The only cysteine in the target sequence, from an ASCH domain-containing protein of Rhodobacterales, lay on a strand at the binding site, where it paired with the tail of a 71-residue minibinder. All structures here were modeled, and every effect on binding is a prediction drawn from them, not a measurement.

Target: MAELKDVQARYPGAETFSFGDTPALIADLTALVRSGAKRATCTARVEVEAGQEQMPVIGRRDIALDADGRPALVIETKELVETTWADMPAHMALAEGEDDTLESWKAGHRRYYERKGIFSEDMVLIWERFEVVEEF

Starting binder: QYDPELYRRLIRVLEELSARPPGEVTKEEGTAIYRAIERAHKDGRISDAQYEEAKRMFGPVRRANWPQHRY

In silico complex, binder last:
């Protein structure tokens, strides 16, 4: 059973985060990463610029937490692309593993960002592709 | 032009926020100091080294007070 402090000691400089923001979403998205279906995710640039989320960095290893706040995965960011919600390429949306179509991705991400109060059609998203370094 | 008084004020705010118990810094307070640091650097009022130090102090404040999420 991996303790967060022990994992942090093995990965100095790692940030912690969760895929998604509610326990149910975190559980669902984390399962998609474990299965291999999900290998990309987004961070909103407005949240980075407000200091509320950290900018992902190519080559940095970060710790994904499960719905209970325990270490679930360590990922390494491999690629970053900036685009907007409106202009998201289908292949990048589908790499997130959550949706079968770009339209479904757009609808889900609109709902997510509306819930956070930051949605706009031209909002900038930092799309990252990642690899799984360790599973717990 | 560099403004040492501005830098000292930024650091003092970061120290005060860091001293609070975890979870007791609001997103608004965090965003305010973060944007002040960014603006001070963009305007050339603090050096690159001062900027990096201020950001280094801010990271723990963010981690202690806001869950980080990616979607």
């Amino acid at each position: 059973m991996a303790e967060l402090k022990d994992v942090q000691a093995r990965y100095p400089g790692a940030e912690t985060f969760s895929f998604g923001d509610t326990p149910a979403l975190i559980a669902d998205l984390t399962a998609l990463v474990r299965s291999g279906a999900k290998r990309a995710t987004c961070t909103a640039r407005v949240e980075v610029e407000a200091g509320q989320e950290q900018m992902p960095v190519i080559g940095r290893r970060d710790i994904a937490l499960d719905a209970d706040g325990r270490p679930a995965l360590v990922i390494e960011t491999k690629e970053l692309v900036e685009t907007t919600w409106a202009d998201m390429p289908a292949h990048m949306a589908l790499a997130e593993g959550e949706d079968d179509t770009l339209e479904s991705w757009k609808a889900g991400h609109r709902r997510y960002y509306e819930r956070k109060g930051i949605f706009s059609e031209d909002m900038v998203l930092i799309w990252e592709r990642f690899e799984v370094v360790e599973e717990f | 032009q560099y403004d040492p008084e501005l830098y000292r004020r930024l650091i003092r705010v970061l120290e005060e926020l860091s001293a609070r118990p975890p979870g007791e810094v609001t997103k608004e307070e965090g965003t305010a100091i973060y944007r002040a640091i960014e603006r001070a650097h963009k305007d050339g009022r603090i050096s690159d080294a001062q900027y990096e130090e201020a950001k280094r102090m801010f990271g723990p404040v963010r981690r202690a007070n806001w869950p980080q999420h990616r979607y």

Binder residues 68–71 formed a short strand against target S18, G20 and C42, while the binder's second and third helices met target residues E49–Q52 and E15. All swaps were in the binder. Each mutant was built on and compared with the reference, the best design up to that point.

## Mutant 1

Y34R/R62I/P67S/Y71L was strongly disfavored by the calculation. In the reference, helical Y34 lay over target E49–G51, R62 rested on target Q52, loop residue P67 grazed target E53, and terminal Y71 nestled among target L25, L29, H109 and Y112. The mutant could not be placed reliably. Losing two aromatic rings may have mattered, but no swap was isolated.

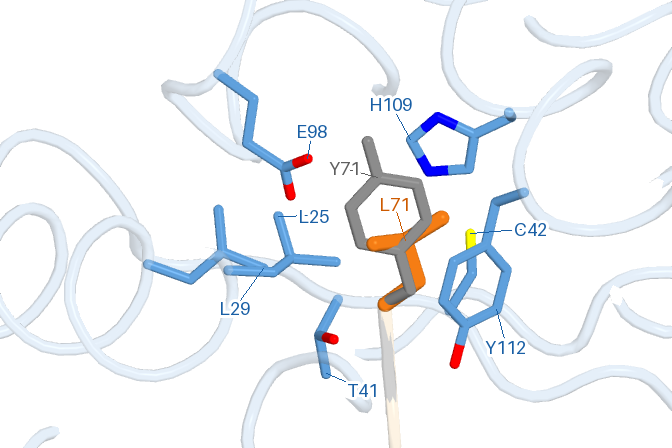
Y71L near target L25, L29, H109 and Y112, with the old side chain gray, the new one orange and target residues blue. In every panel, a dashed line is a polar contact in that particular model; the text goes by what most predictions agree on, which may be fewer bonds.

## Mutant 2

The calculation strongly disfavored R35Y/Y71I. On the second helix, Y35 leaned on target A50, which arginine had only brushed, while its neighbor Y34 lost touch with target E49. I71 kept the strand pairing with target C42 and lay against H109 and Y112, but fell short of L25 and L29. Either swap could have been responsible.

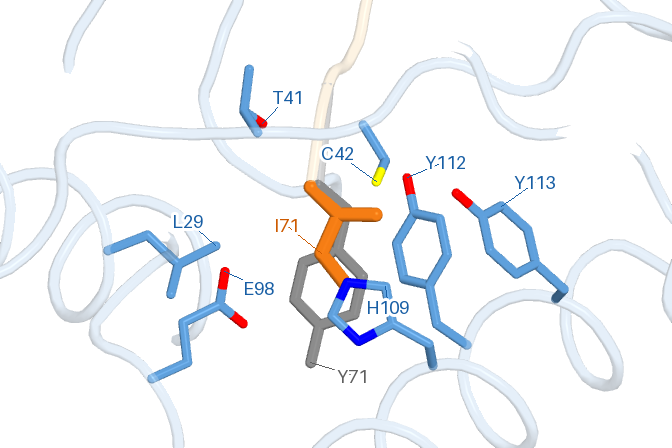
Y71I with target L29, C42, H109 and Y112.

## Mutant 3

F58K/Q68M was also strongly disfavored, and no dependable complex emerged. F58, on the third helix, had covered target G51, whose lack of a side chain lets a ring lie close. Q68 had hydrogen-bonded to the target backbone at Q52 and Q54. Lysine offers no flat face, and methionine cannot replace an amide's hydrogen bonds.

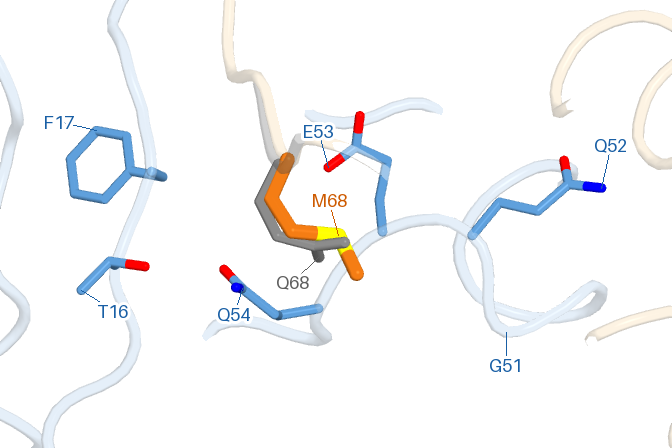
Q68M among target F17, Q52 and Q54.

## Mutant 4

For Y34F/R35I/F58W/R70E, the calculation was strongly unfavorable and left the binding mode unresolved. Three swaps reshaped the helical surface facing target E49–G51. The fourth reversed the charge of R70, which had formed salt bridges with target D62 and E128. Repulsion there was a plausible contributor.

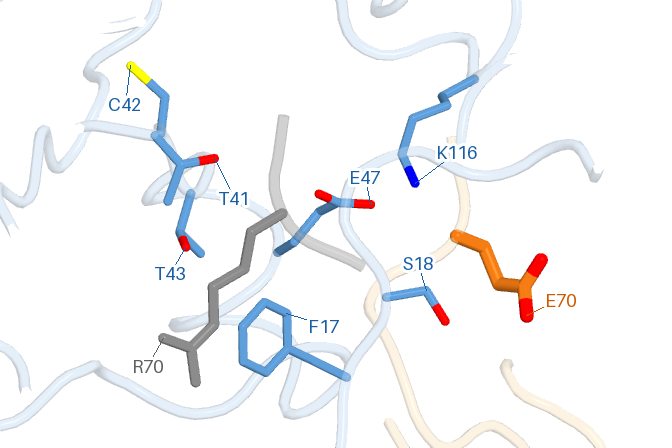
R70E, laid onto the earlier design's pose, near target F17, T41 and T43.

## Mutant 5

R35K/R62D was heavily disfavored, with no trustworthy placement. The first swap kept a positive charge at the margin of target E49 and A50. The second replaced the long side chain resting on target Q52 with a short acid, perhaps a poor neighbor for target E15.

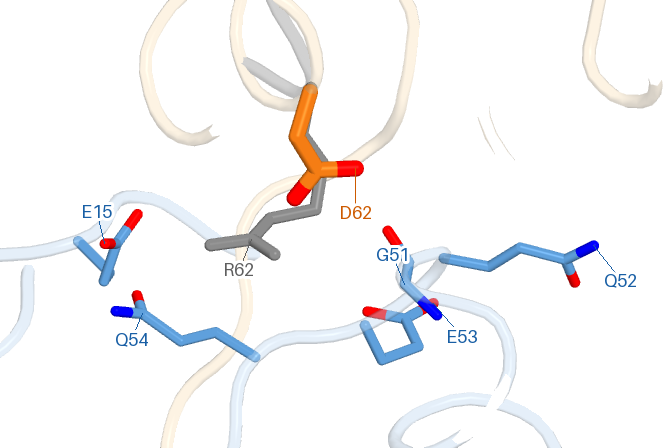
R62D, laid onto the earlier design's pose, near target E15 and Q52.

## Mutant 6

The calculation strongly disfavored Y34K/F58Y and produced no credible complex. Both original rings had touched target G51. One became a flexible, charged chain and the other gained a hydroxyl, which may have spoiled their shared fit over this small residue.

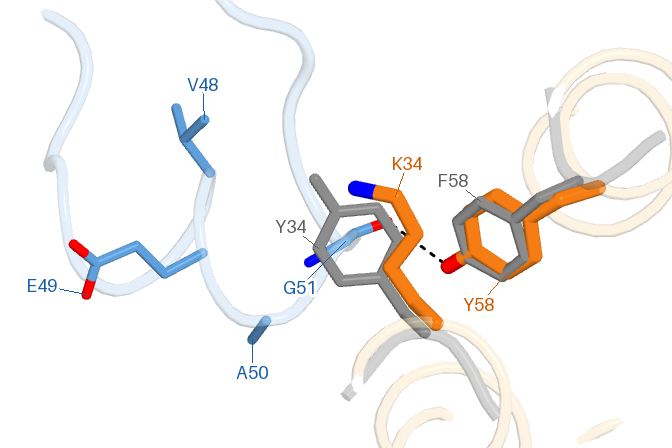
Y34K/F58Y beside target V48, E49, A50 and G51.

## Mutant 7

T31V/R63K was strongly disfavored. T31, on the second helix, had hydrogen-bonded to target Q52 and the backbone of A50. Valine, similar in shape but without a hydroxyl, merely rested against Q52, and binder R62 lost its contact with that residue. K63 preserved arginine's salt bridge to target E15, so the missing hydroxyl seemed the likelier cause.

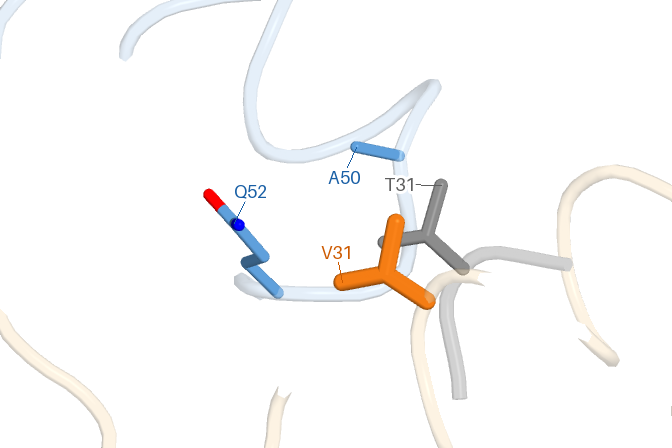
T31V next to target A50 and Q52.

## Mutant 8

R35I/H69K was disfavored by the calculation. I35 only skimmed target E49. On the strand, K69 retained histidine's contact with target D21 and its backbone bond to E53, but left G20. Binder R62 also parted from target Q52, and binder Y71 lost its backbone bond to target H109. A positive charge near D21 brought no salt bridge in return.

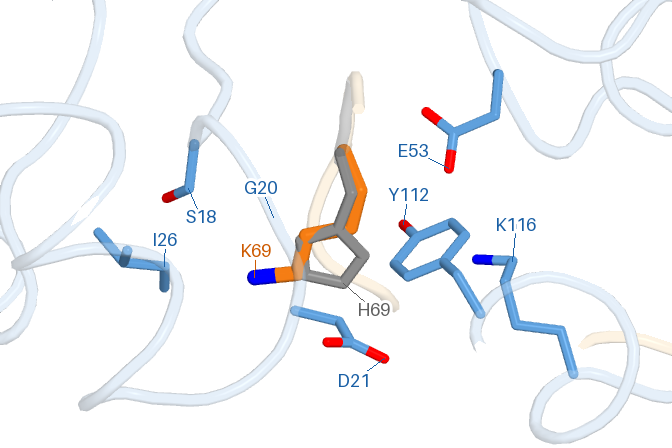
H69K among target G20, D21 and E53.

## Mutant 9

The calculation came out strongly against R35N/R62H, whose position on the target remained uncertain. Arginines near target A50 and Q52 became shorter, largely neutral residues. Reduced reach and weaker attraction to this acidic surface were possible explanations.

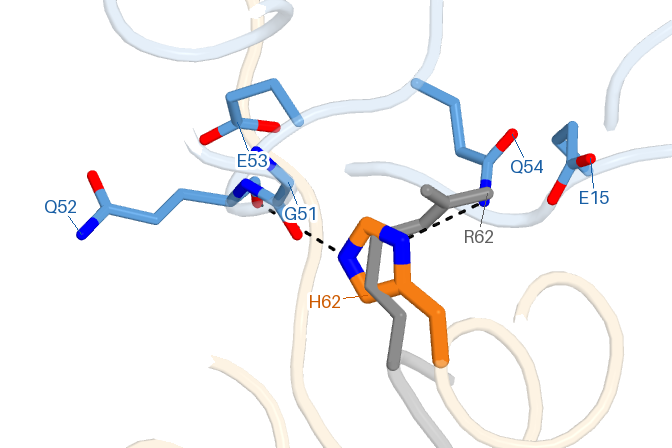
R62H near target E15, Q52 and Q54.

## Mutant 10

K27Y/R35Y/F58Y/R70M was strongly disfavored and yielded no reliable model of the complex. Tyrosines replaced three helical residues bordering target E49–Q52, of which only F58 had made firm contact. M70 offered a long chain for target F17 but no charge for D62 or E128.

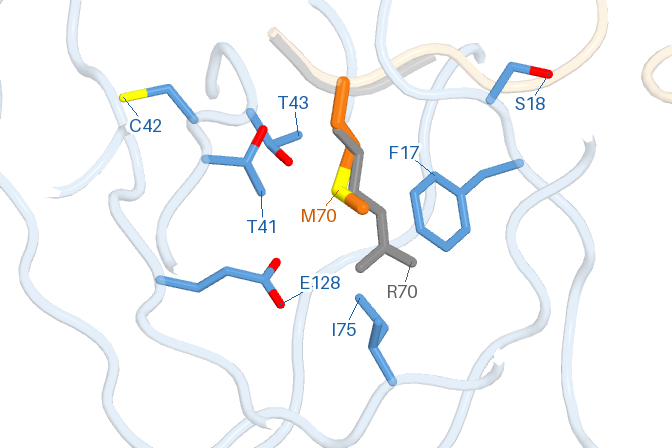
R70M with target F17, T41 and E128.

## Mutant 11

Q68H/R70K was strongly disfavored by the calculation, again without a settled binding mode. Both swaps lay on the strand. Lysine conserved the charge facing target E128, whereas a rigid histidine ring might not reproduce glutamine's hydrogen bonds to the target backbone at Q52 and Q54.

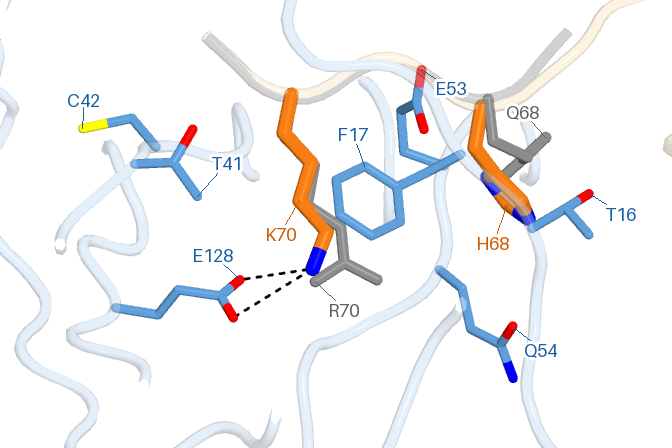
Q68H/R70K with target F17, Q54 and E128.

## Mutant 12

W66F/R70K was favored by the calculation and became the reference. F66, in the loop before the strand, only grazed target G51 and Q52, much as tryptophan had grazed G51. K70 kept the strand pairing and the salt bridge to target E128, giving up D62 but also the close approach to positively charged target R60.

Elsewhere, binder R62 traded target Q52 for a salt bridge with E15, binder Q68 moved a hydrogen bond from target Q52 to T16, and binder H69 bonded to the backbone of target G20. Neither swap could be credited alone, but the tolerance of lysine pointed to Q68H as the problem in mutant 11.

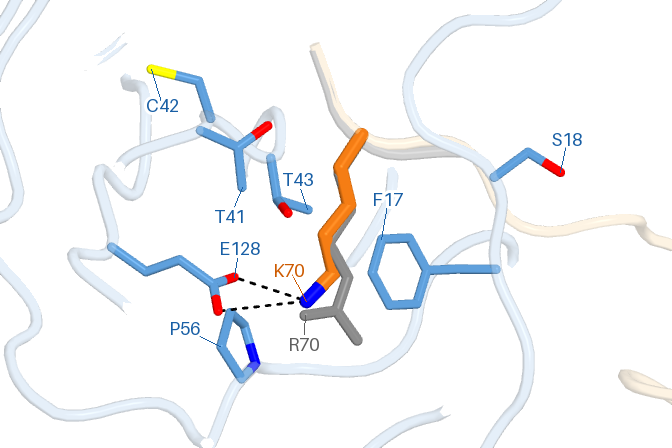
R70K with target F17, T41 and E128.

## Mutant 13

Against this new reference, F58M/K70Q was strongly disfavored. M58 made no lasting contact where the ring had covered target G51. Q70 still paired with target S18 and G20 and lay against F17 and T41, but the salt bridge to E128 disappeared. Strand pairing apparently could not make up for losing ring and charge together.

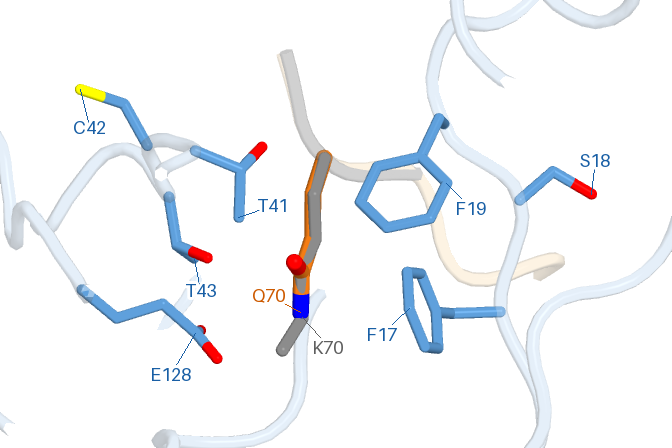
K70Q with target F17, S18, T41 and E128.

## Mutant 14

The calculation disfavored E38K/P67Q. Both positions had contributed little, and both gained hydrogen bonds: binder K38, on the second helix, to the backbone of target E49, and binder Q67 to target S18. Binder R35, which had settled on target A50 in the reference, lost that contact. These changes did not readily explain the outcome, although removing proline may have loosened the loop.

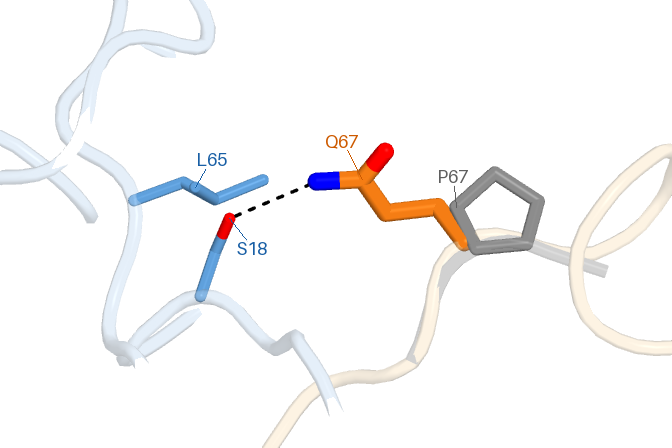
P67Q near target S18 and L65.

## Mutant 15

Y34S/F66Y was strongly disfavored, and the mutant could not be positioned with confidence. Serine was too small to span target E49–G51 as tyrosine had. This looked more disruptive than adding a hydroxyl to the peripheral loop residue F66, though the two were not separated.

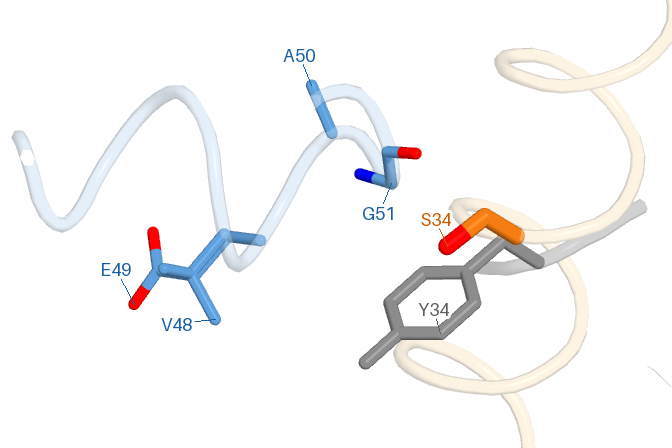
Y34S beside target E49, A50 and G51.

## Mutant 16

R35L/Y71F was disfavored by the calculation. F71 preserved tyrosine's contacts with target L25, L29, H109 and Y112 and added a backbone bond to H109. L35, however, left target A50 and only brushed E49, while binder Y34 and F58 lost their contacts with target E49 and G51, respectively. The cost therefore probably arose on the helical side.

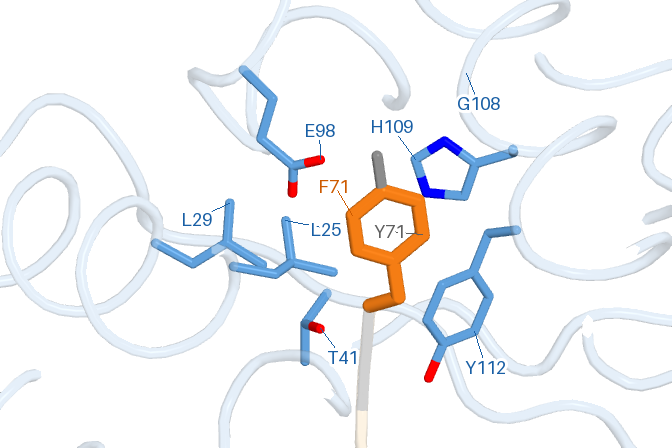
Y71F among target L25, L29, H109 and Y112.

## Mutant 17

The calculation strongly disfavored Y34N/Y71V. N34 hydrogen-bonded to the backbone of target E49 and touched G51, but no longer covered E49 and A50. V71 stayed paired with target C42 and met H109, Y112 and Y113 without reaching L25 or L29. Both swaps shrank the contact surface, and their effects could not be separated.

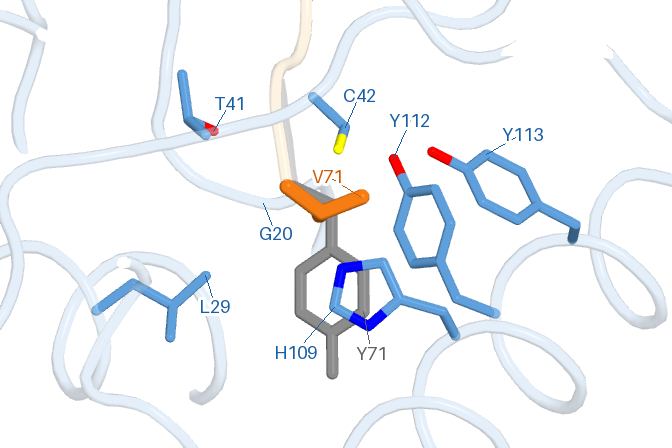
Y71V with target C42, H109, Y112 and Y113.

## Mutant 18

G59D/H69T/K70R/Y71I was favored and was carried forward as the reference, retaining F66. D59, on the third helix, made no persistent target contact, like the glycine before it. T69 gave up histidine's hydrogen bond to target G20 but formed new ones to E53 and Y112. R70 again bridged target D62 as well as E128, despite nearby R60. I71 exchanged target L25 and L29 for Y113, and binder K27, R62 and Q68 all engaged target Q52.

Threonine and isoleucine are β-branched and suit an extended strand, which may have helped. Y71I had also appeared in mutant 2, however, so the gain could be assigned only to the combination.

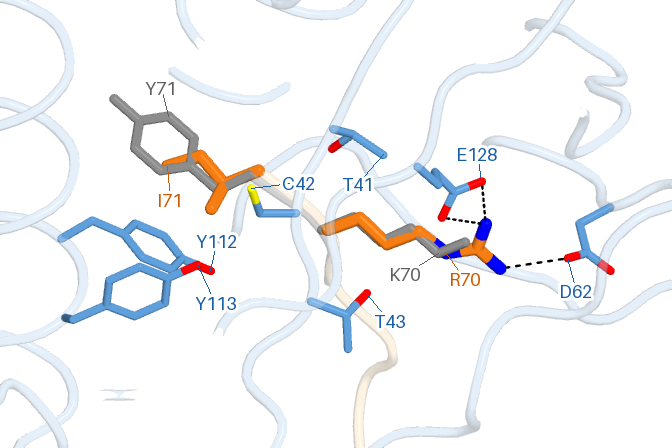
K70R/Y71I with target D62, Y112, Y113 and E128.

## Mutant 19

K27R/R63L/F66I/R70H was strongly disfavored by the calculation, which found no convincing complex. K27 had rested on target Q52, and F66 had lightly touched G51 and Q52. The other swaps probably mattered more: L63 could not form a salt bridge with target E15, and the short, mostly neutral H70 was a poor substitute opposite D62 and E128.

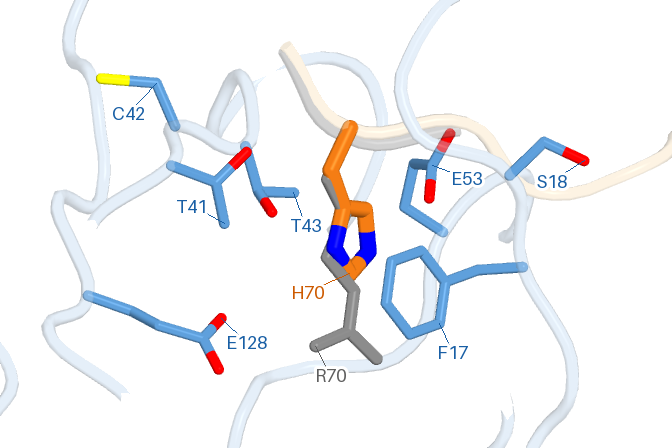
R70H with target F17, T41 and E128.

## What the predictions favored

Mutant 18 was the best design overall. It differed from the start by G59D/W66F/H69T/Y71I, was strongly favored over it, and had a confidently predicted interface.

Final binder: QYDPELYRRLIRVLEELSARPPGEVTKEEGTAIYRAIERAHKDGRISDAQYEEAKRMFDPVRRANFPQTRI

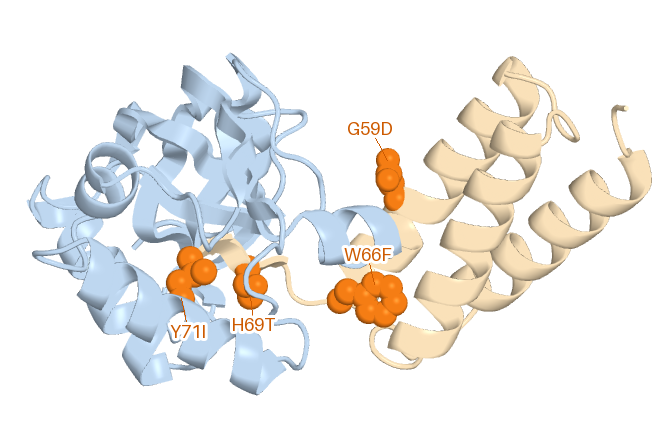
The final complex, with the target pale blue, the binder pale orange and side chains that differ from the start as orange spheres.

The predictions favored a terminal binder strand paired with target S18, G20 and C42. Along it, they favored glutamine at 68 for the target backbone around Q52 and Q54, and arginine or lysine at 70 for target E128. The best combination had threonine at 69, bonding to target E53 and Y112. Position 71 called for a hydrophobic residue against target H109 and Y112, either tyrosine or, in the final context, isoleucine.

On the binder's helices, the favored designs kept the T31 hydroxyl for target A50 and Q52, the Y34 and F58 rings over target E49–G51, R35 beside target A50, and R62 and R63 toward target E15. Every mutant altering these residues was disfavored, although always with accompanying swaps. The calculations argued against removing the positive charge at 70, replacing the helical rings or arginines, and assuming that extra peripheral hydrogen bonds would improve predicted binding.